Target, the archaeal UPF0215 protein AMDU4_FER2C00053G0020: MKSGLRILGLDDGPFKRDSDTKTVLVGVLMRVNSYVEGISVRNITVDGIDSTETILSMVYGRFREDIDFIMSNGITFAGFNIMDISTINQATGIPIISITRKKPDMDSMFSALELHFSDYAERIEILKKTSVNEIGYDGKKLYINCSGISQNEAIYLIKKTTVMGNIPEPIRMAHLIATAIINGESHGKT

Starting binder, a 124-residue nanobody (VHH): QVQLVESGGGSVQAGGSLRLSCAASGSISSFLVMAWFRQAPGKGREGVAVIFSSAFYFDAVKGRFTISQDNAKNTLYLQMNSLKPEDTAMYYCAARGPGTKVRGRSWDSVFDYWGQGTQVTVSS

Here is the predicted structure of the unmutated complex.
């Protein structure tokens, strides 16, 4: 594994759906198992449609020439602010891997969108673009969705960027930072 | 072979407006992404605006510039309002076509086609 490869890890911060209109989206630029090179913080709208544009602004604004891969904690940020990983890959040329520990319940998500959002059709179309694959990792299951990278390459990169447990460091660090920004502190749990 | 040709550059006083055009030899709707970049003398090339399913603006121009396209005229536009001396640069049109995914770090790796550029000069 080349130590010079750089991964942009993405996660959002906590929020209270009934009272918060915004939360943070955090990007952590990290070398494979070496150190953090940069951190970017943006606001995103709770249940909004701005996550894809926000990530593109993060990539194009400062980091594009420094990023080899993007890793994200799922595709649903700030509730139902759904990231379009295919559009991000196509617009930037950067391979992107979305990772969750829990299997997405697509039927429940479709039902919630139909019930609560007048623009549900557009949000559902983004979800339908996803092809979530279950993989085995360290005796546990992960669920990945990729654009611009094969499943085998994604598994290899996940293994090389994971120090403890089954969550890559760029995502784990983004989670810690996002939680700390909102709550004032965070702890080293995955 | 796809060709991109910019026009509409020129000199204007601060606070003024210009509209840049980028004419394409092929159908503009066949590109995945189109964009405007700029480069001032002695500086690196920087992004201005990107259009794909929606428009994205880099911070230096947000609220002042508008990117748009006209598929019937096969042309990409950049409307530049409230121009500042800092906007003085050579402006380039760029496009990314369909194809295999490319892993790259530079804008030259992301965008397949580039125009020759058009000069914008903003005097104080």

The site is mostly helical, comprising target residues T52, E53, L56, S57, Y60, R64 to D66, T87 and Q90 to T92, with G61, I67, D68, D84 and G93 in loops. Numbering is sequential along each chain and follows no antibody scheme. All structures and binding effects described here are computed, and none has been measured. Each round mutates the parent, meaning the best binder so far.

Round 1 tests F56W/S106A/V110P, and the predicted effect is strongly negative. In the parent, F56 of CDR2 lies against target S57 and Y60, while in CDR3, S106 grazes target E65 and V110 meets target T92. The variant cannot be placed reliably. A larger ring or a backbone constrained by proline could spoil the fit, but the effects cannot be separated.

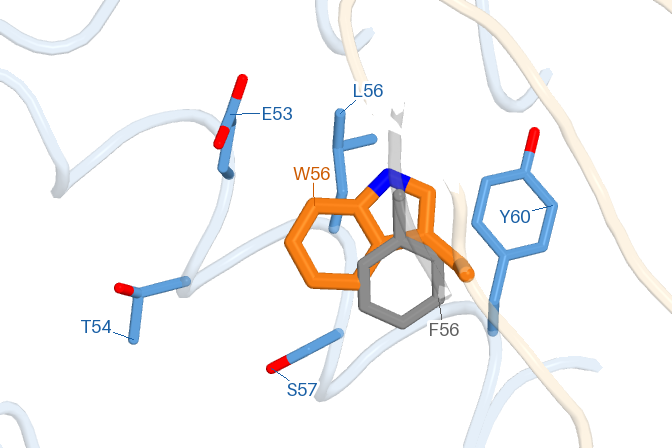
F56W near target L56, S57 and Y60, with the old side chain gray, the new one orange and target residues blue. These views use one predicted model apiece and draw its polar contacts as dashes; a bond that most other predictions lack is treated as absent in the text.

V33R/V50W, in round 2, is expected to reduce affinity greatly. The parent's V33 (CDR1) touches target A91, and its V50 (CDR2) touches target Y60. No dependable binding mode emerges, possibly because these small hydrophobic contacts leave little room for a long cation or an indole ring.

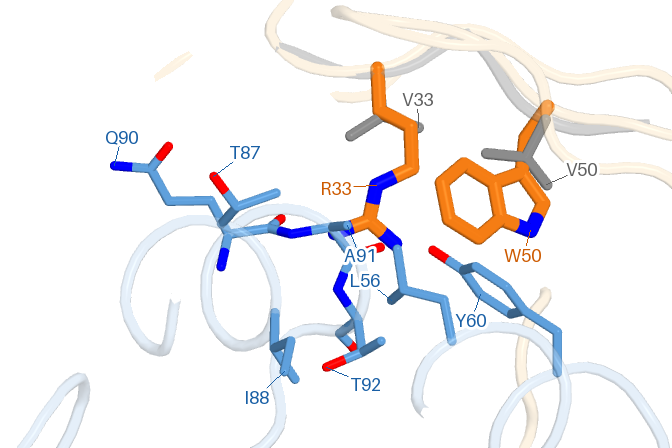
V33R/V50W overlaid on the parent pose, near target L56, Y60 and A91.

Round 3 introduces G104R/R105M into CDR3, with a negative predicted effect. Binder G104 originally makes a backbone hydrogen bond with target R64. Binder R105, although near the like charge of target R6, hydrogen-bonds to the target E65 backbone and forms a salt bridge with D68. The variant's pose is uncertain, but methionine cannot supply that charge pairing.

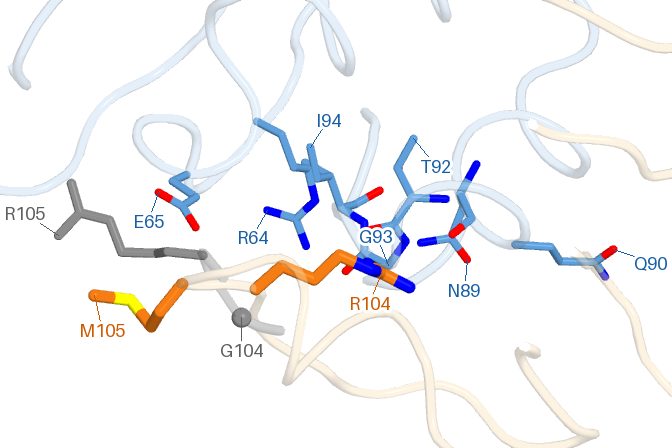
G104R/R105M overlaid on the parent pose, near target R64 and E65.

In round 4, F56H/R105Y/W107K is expected to reduce affinity sharply. It replaces two aromatics that rest on target Y60, binder F56 and W107, along with the arginine paired to target D68. Any of these losses could matter, and no trustworthy pose is available to distinguish them.

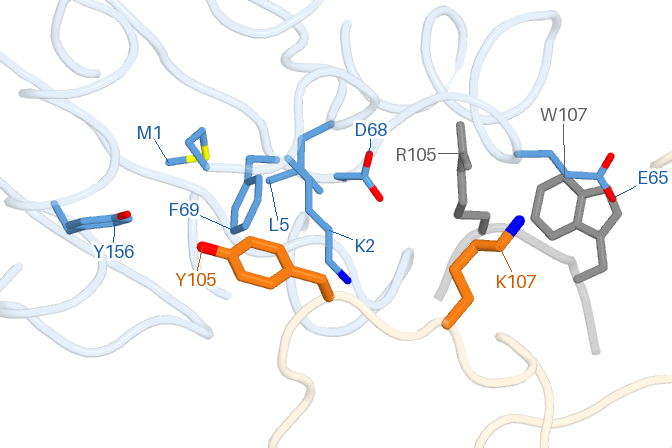
R105Y/W107K overlaid on the parent pose, near target E65, D68 and F69.

The predicted effect of F56D/R103I in round 5 is negative. The parent's F56 covers target S57 and Y60, and its R103 (CDR3) leans on target P95. Aspartate is plausibly a poor substitute for a ring against tyrosine, although the new contacts are unresolved and R103I may contribute.

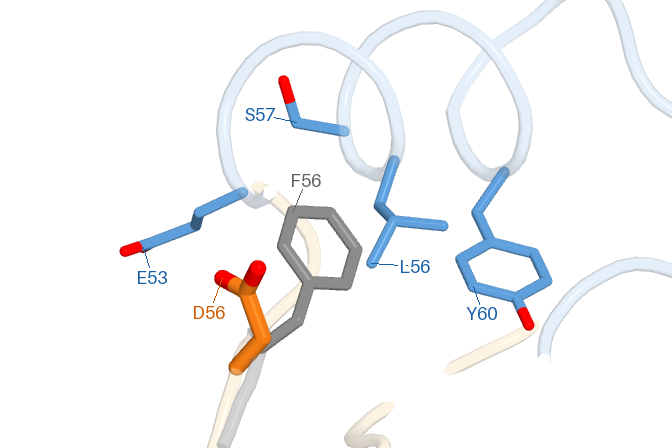
F56D overlaid on the parent pose, near target E53, S57 and Y60.

Round 6 tries R103I/G104M, which is expected to reduce affinity substantially. These binder positions previously contact target P95 and R64, respectively, and the variant finds no well-defined placement. Both replacements of G104 accompany a decline, so the loop may need glycine's conformational freedom, but neither is tested alone.

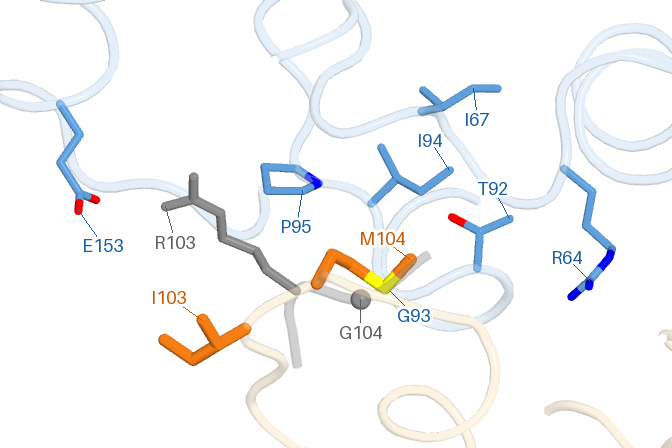
R103I/G104M near target R64, I67 and P95.

For F52R/W107L in round 7, the predicted effect is positive. Binder F52 (CDR2) lies against target L56 and T87, whereas R52 keeps T87, reaches target T52 and forms a salt bridge with target E53. The smaller L107 retains target R64 but gives up Y60. The pose shifts, bringing binder L32 onto target Q90, binder R96 onto target A91, and binder S54 into a hydrogen bond with target E53. A better polar match may explain the gain, though neither mutation is isolated. This variant becomes the parent.

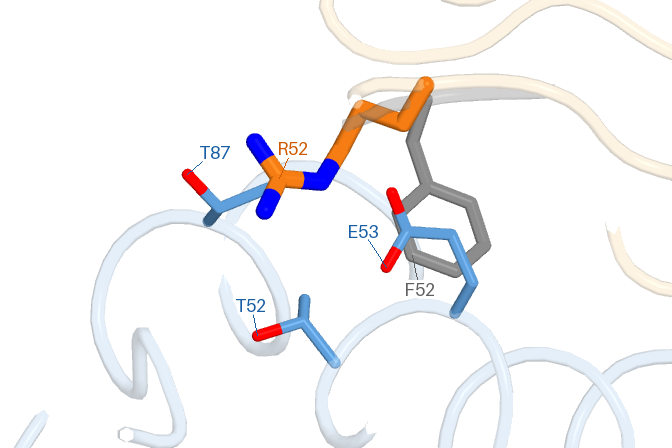
F52R near target T52, E53 and T87, with the old binder overlaid on the new pose.

Round 8 makes F56Y/R96I and is expected to reduce affinity. Binder F56 now touches target R42 and S57, and tyrosine adds a hydrogen bond to R42 and contacts with target E53 and T54. In CDR3, I96 meets target Y60 and A91 but lacks arginine's hydrogen bond to the target Q90 backbone. Binder V102 also leaves target G93. These losses may outweigh the added contacts.

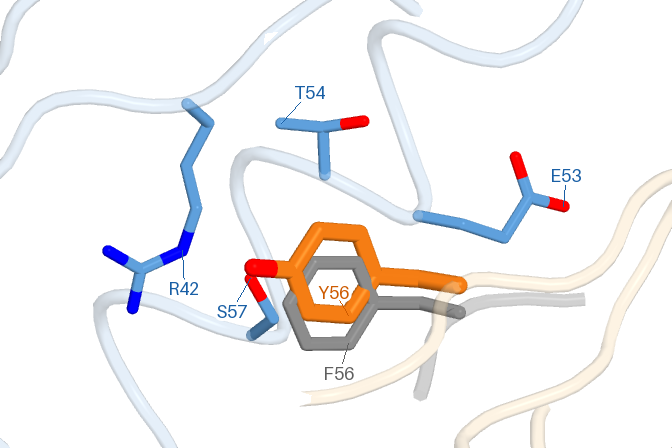
F56Y near target R42, E53, T54 and S57.

R96K/F111Y follows in round 9, with a strongly negative predicted effect. In the parent's CDR3, R96 bonds to the target Q90 backbone and F111 sits against target Y60. The variant has no reliable pose. Both changes are conservative, yet lysine lacks arginine's reach and hydrogen-bonding geometry, and tyrosine adds a hydroxyl that needs room and a partner.

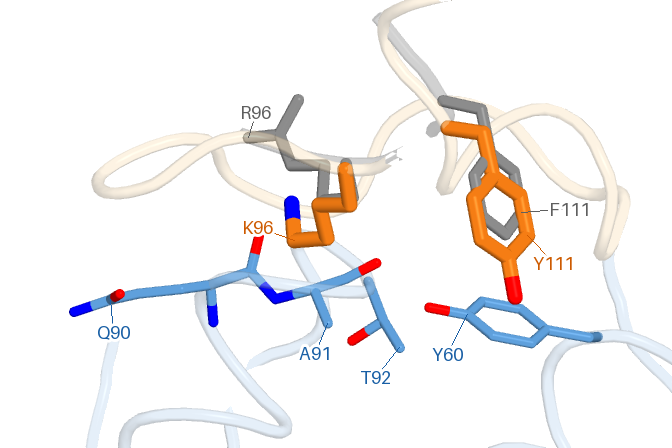
R96K/F111Y overlaid on the parent pose, near target Y60, Q90 and A91.

In round 10, A55G/Y57V in CDR2 is expected to enhance affinity greatly. Neither original residue contacts the target consistently, nor does V57, but G55 makes a backbone hydrogen bond with target E53. Binder L32 gains target T87 and A91, and binder V33 gains target L56, while R52 loses its salt bridge to target E53. Glycine may let the loop settle around the glutamate, although Y57V could act indirectly. Both mutations are carried forward.

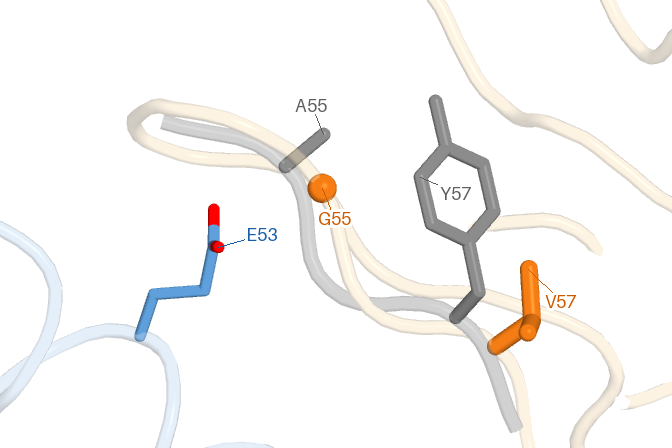
A55G/Y57V with target E53.

Round 11 places G99N/S106R in CDR3, and the predicted effect is strongly negative. Binder position 99 stays clear of the target. S106 brushes target R64 and E65, and R106 only E65. Binder R52 regains its salt bridge to target E53, but CDR1 loses the contacts gained in round 10, suggesting an indirect disturbance.

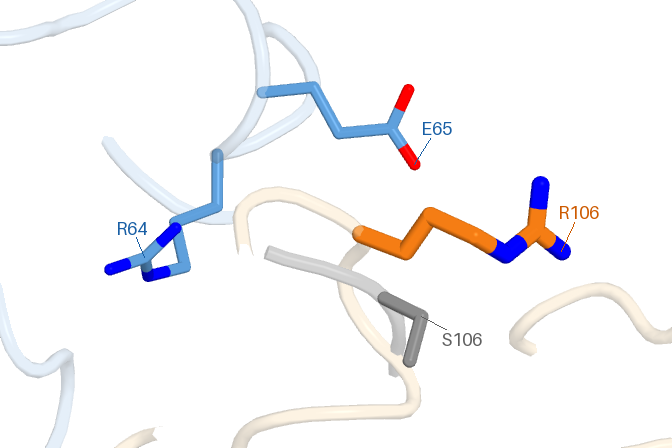
S106R near target R64 and E65.

A large reduction in affinity is expected from R52G/R105F in round 12. The parent's R52 now pairs with target D84, while its R105 pairs with target D68 and hydrogen-bonds to the target backbone at E65 and I67. The variant cannot be positioned with confidence, plausibly because neither replacement can form a salt bridge.

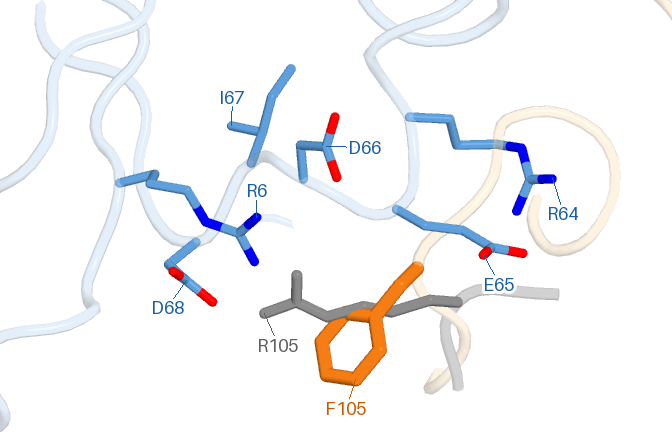
R105F overlaid on the parent pose, near target E65, I67 and D68.

Round 13 combines L32I/G99N, with a strongly negative predicted effect. In CDR1, L32 spans target T87, Q90 and A91, whereas I32 keeps only the latter two. Binder N99 again makes no lasting contact. Isoleucine branches closer to the backbone and may fit less well, but so small a contact change hardly explains the size of the decline.

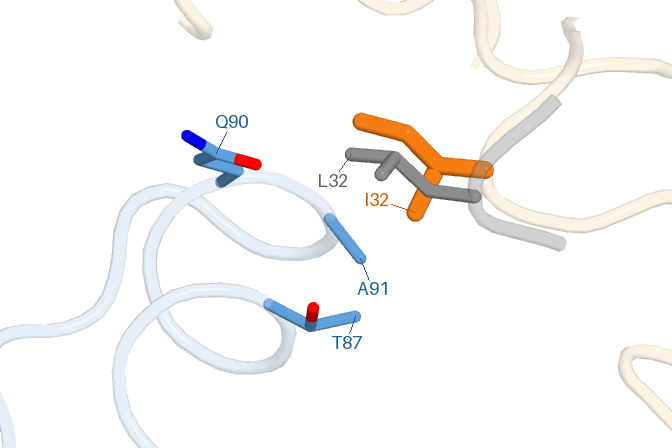
L32I near target T87, Q90 and A91.

L32I/S53T, in round 14, is expected to reduce affinity greatly. Binder I32 again misses target T87. In CDR2, S53 touches target I49 and bonds to target E53 through both backbone and side chain, while T53 keeps only the backbone bond. Binder R52 gains contact with target E53, but V33 loses target L56, V50 loses target S57, and R105 loses its backbone bond to target R64. The shared L32I is a plausible cause in both rounds.

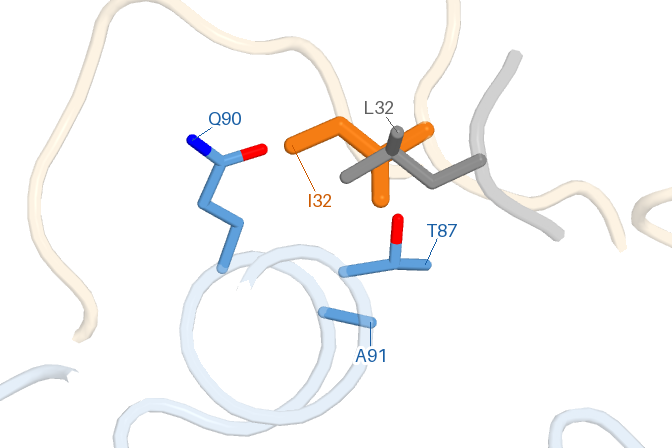
L32I beside target T87, Q90 and A91.

For round 15, S53K/V102G, the predicted effect is strongly negative. Despite its complementary charge, binder K53 only skims target E53 and loses serine's hydrogen bonds. In CDR3, V102 rests on target T92 and G93, whereas glycine scarcely reaches G93. CDR1 packing also recedes, and gains such as a salt bridge from binder R52 to target E53 apparently do not compensate.

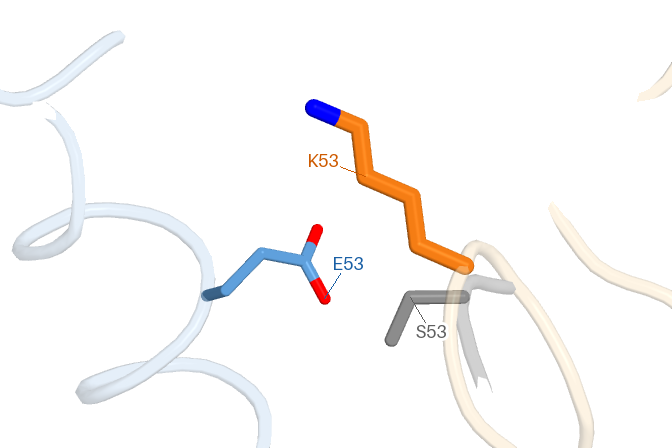
S53K near target E53, with the old binder overlaid on the new pose.

Round 16 tests S53T/G99N/K101E, which is expected to enhance affinity. Here binder T53 keeps both kinds of hydrogen bond to target E53, N99 lightly touches target Q90, and CDR3 position 101 has no steady contact before or after. Binder F56 gains target E53 and L56, and L107 gains target Y60, while L32 loses target T87 and V33 loses target L56 and Y60. The contacts single out no cause. S53T and G99N are tolerated in this combination, which casts suspicion on their earlier partners, L32I and S106R, unless K101E offsets a cost. All three mutations are kept.

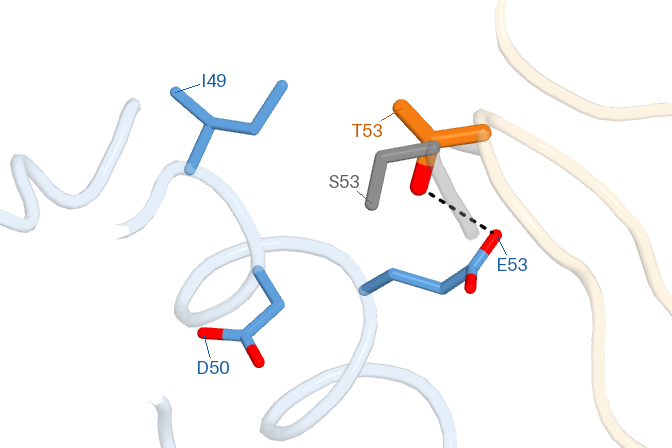
S53T near target I49, D50 and E53.

The best design overall carries F52R/S53T/A55G/Y57V/G99N/K101E/W107L, whose combined predicted effect relative to the start is strongly positive, and its interface is modelled with confidence. Its sequence is: QVQLVESGGGSVQAGGSLRLSCAASGSISSFLVMAWFRQAPGKGREGVAVIRTSGFVFDAVKGRFTISQDNAKNTLYLQMNSLKPEDTAMYYCAARGPNTEVRGRSLDSVFDYWGQGTQVTVSS

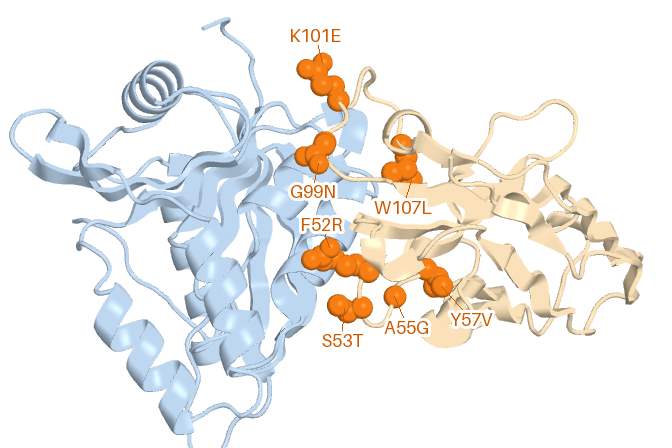
The final complex, with the target pale blue, the binder pale orange and side chains that differ from the start as orange spheres.

The predictions favor a binder that surrounds target E53 with hydrogen bonds from CDR2, using small hydroxyl residues at 53 and 54 and glycine at 55. They favor arginine at binder positions 52, 96 and 105, facing target D84, the Q90 backbone and D68, respectively. Target Y60 is covered by hydrophobic binder residues, the aromatic F56 and F58 and the aliphatic V50, L107 and V110. Binder L32 and V102 cover target Q90 to G93, and binder G104 makes a backbone bond to target R64. Because mutations always come in groups, individual preferences remain inferences. With that caveat, the predictions argue against bulky replacements at binder positions 33, 50, 104 and 106, charge at 53 or 56, isoleucine at 32, and removal of any of the three anchoring arginines.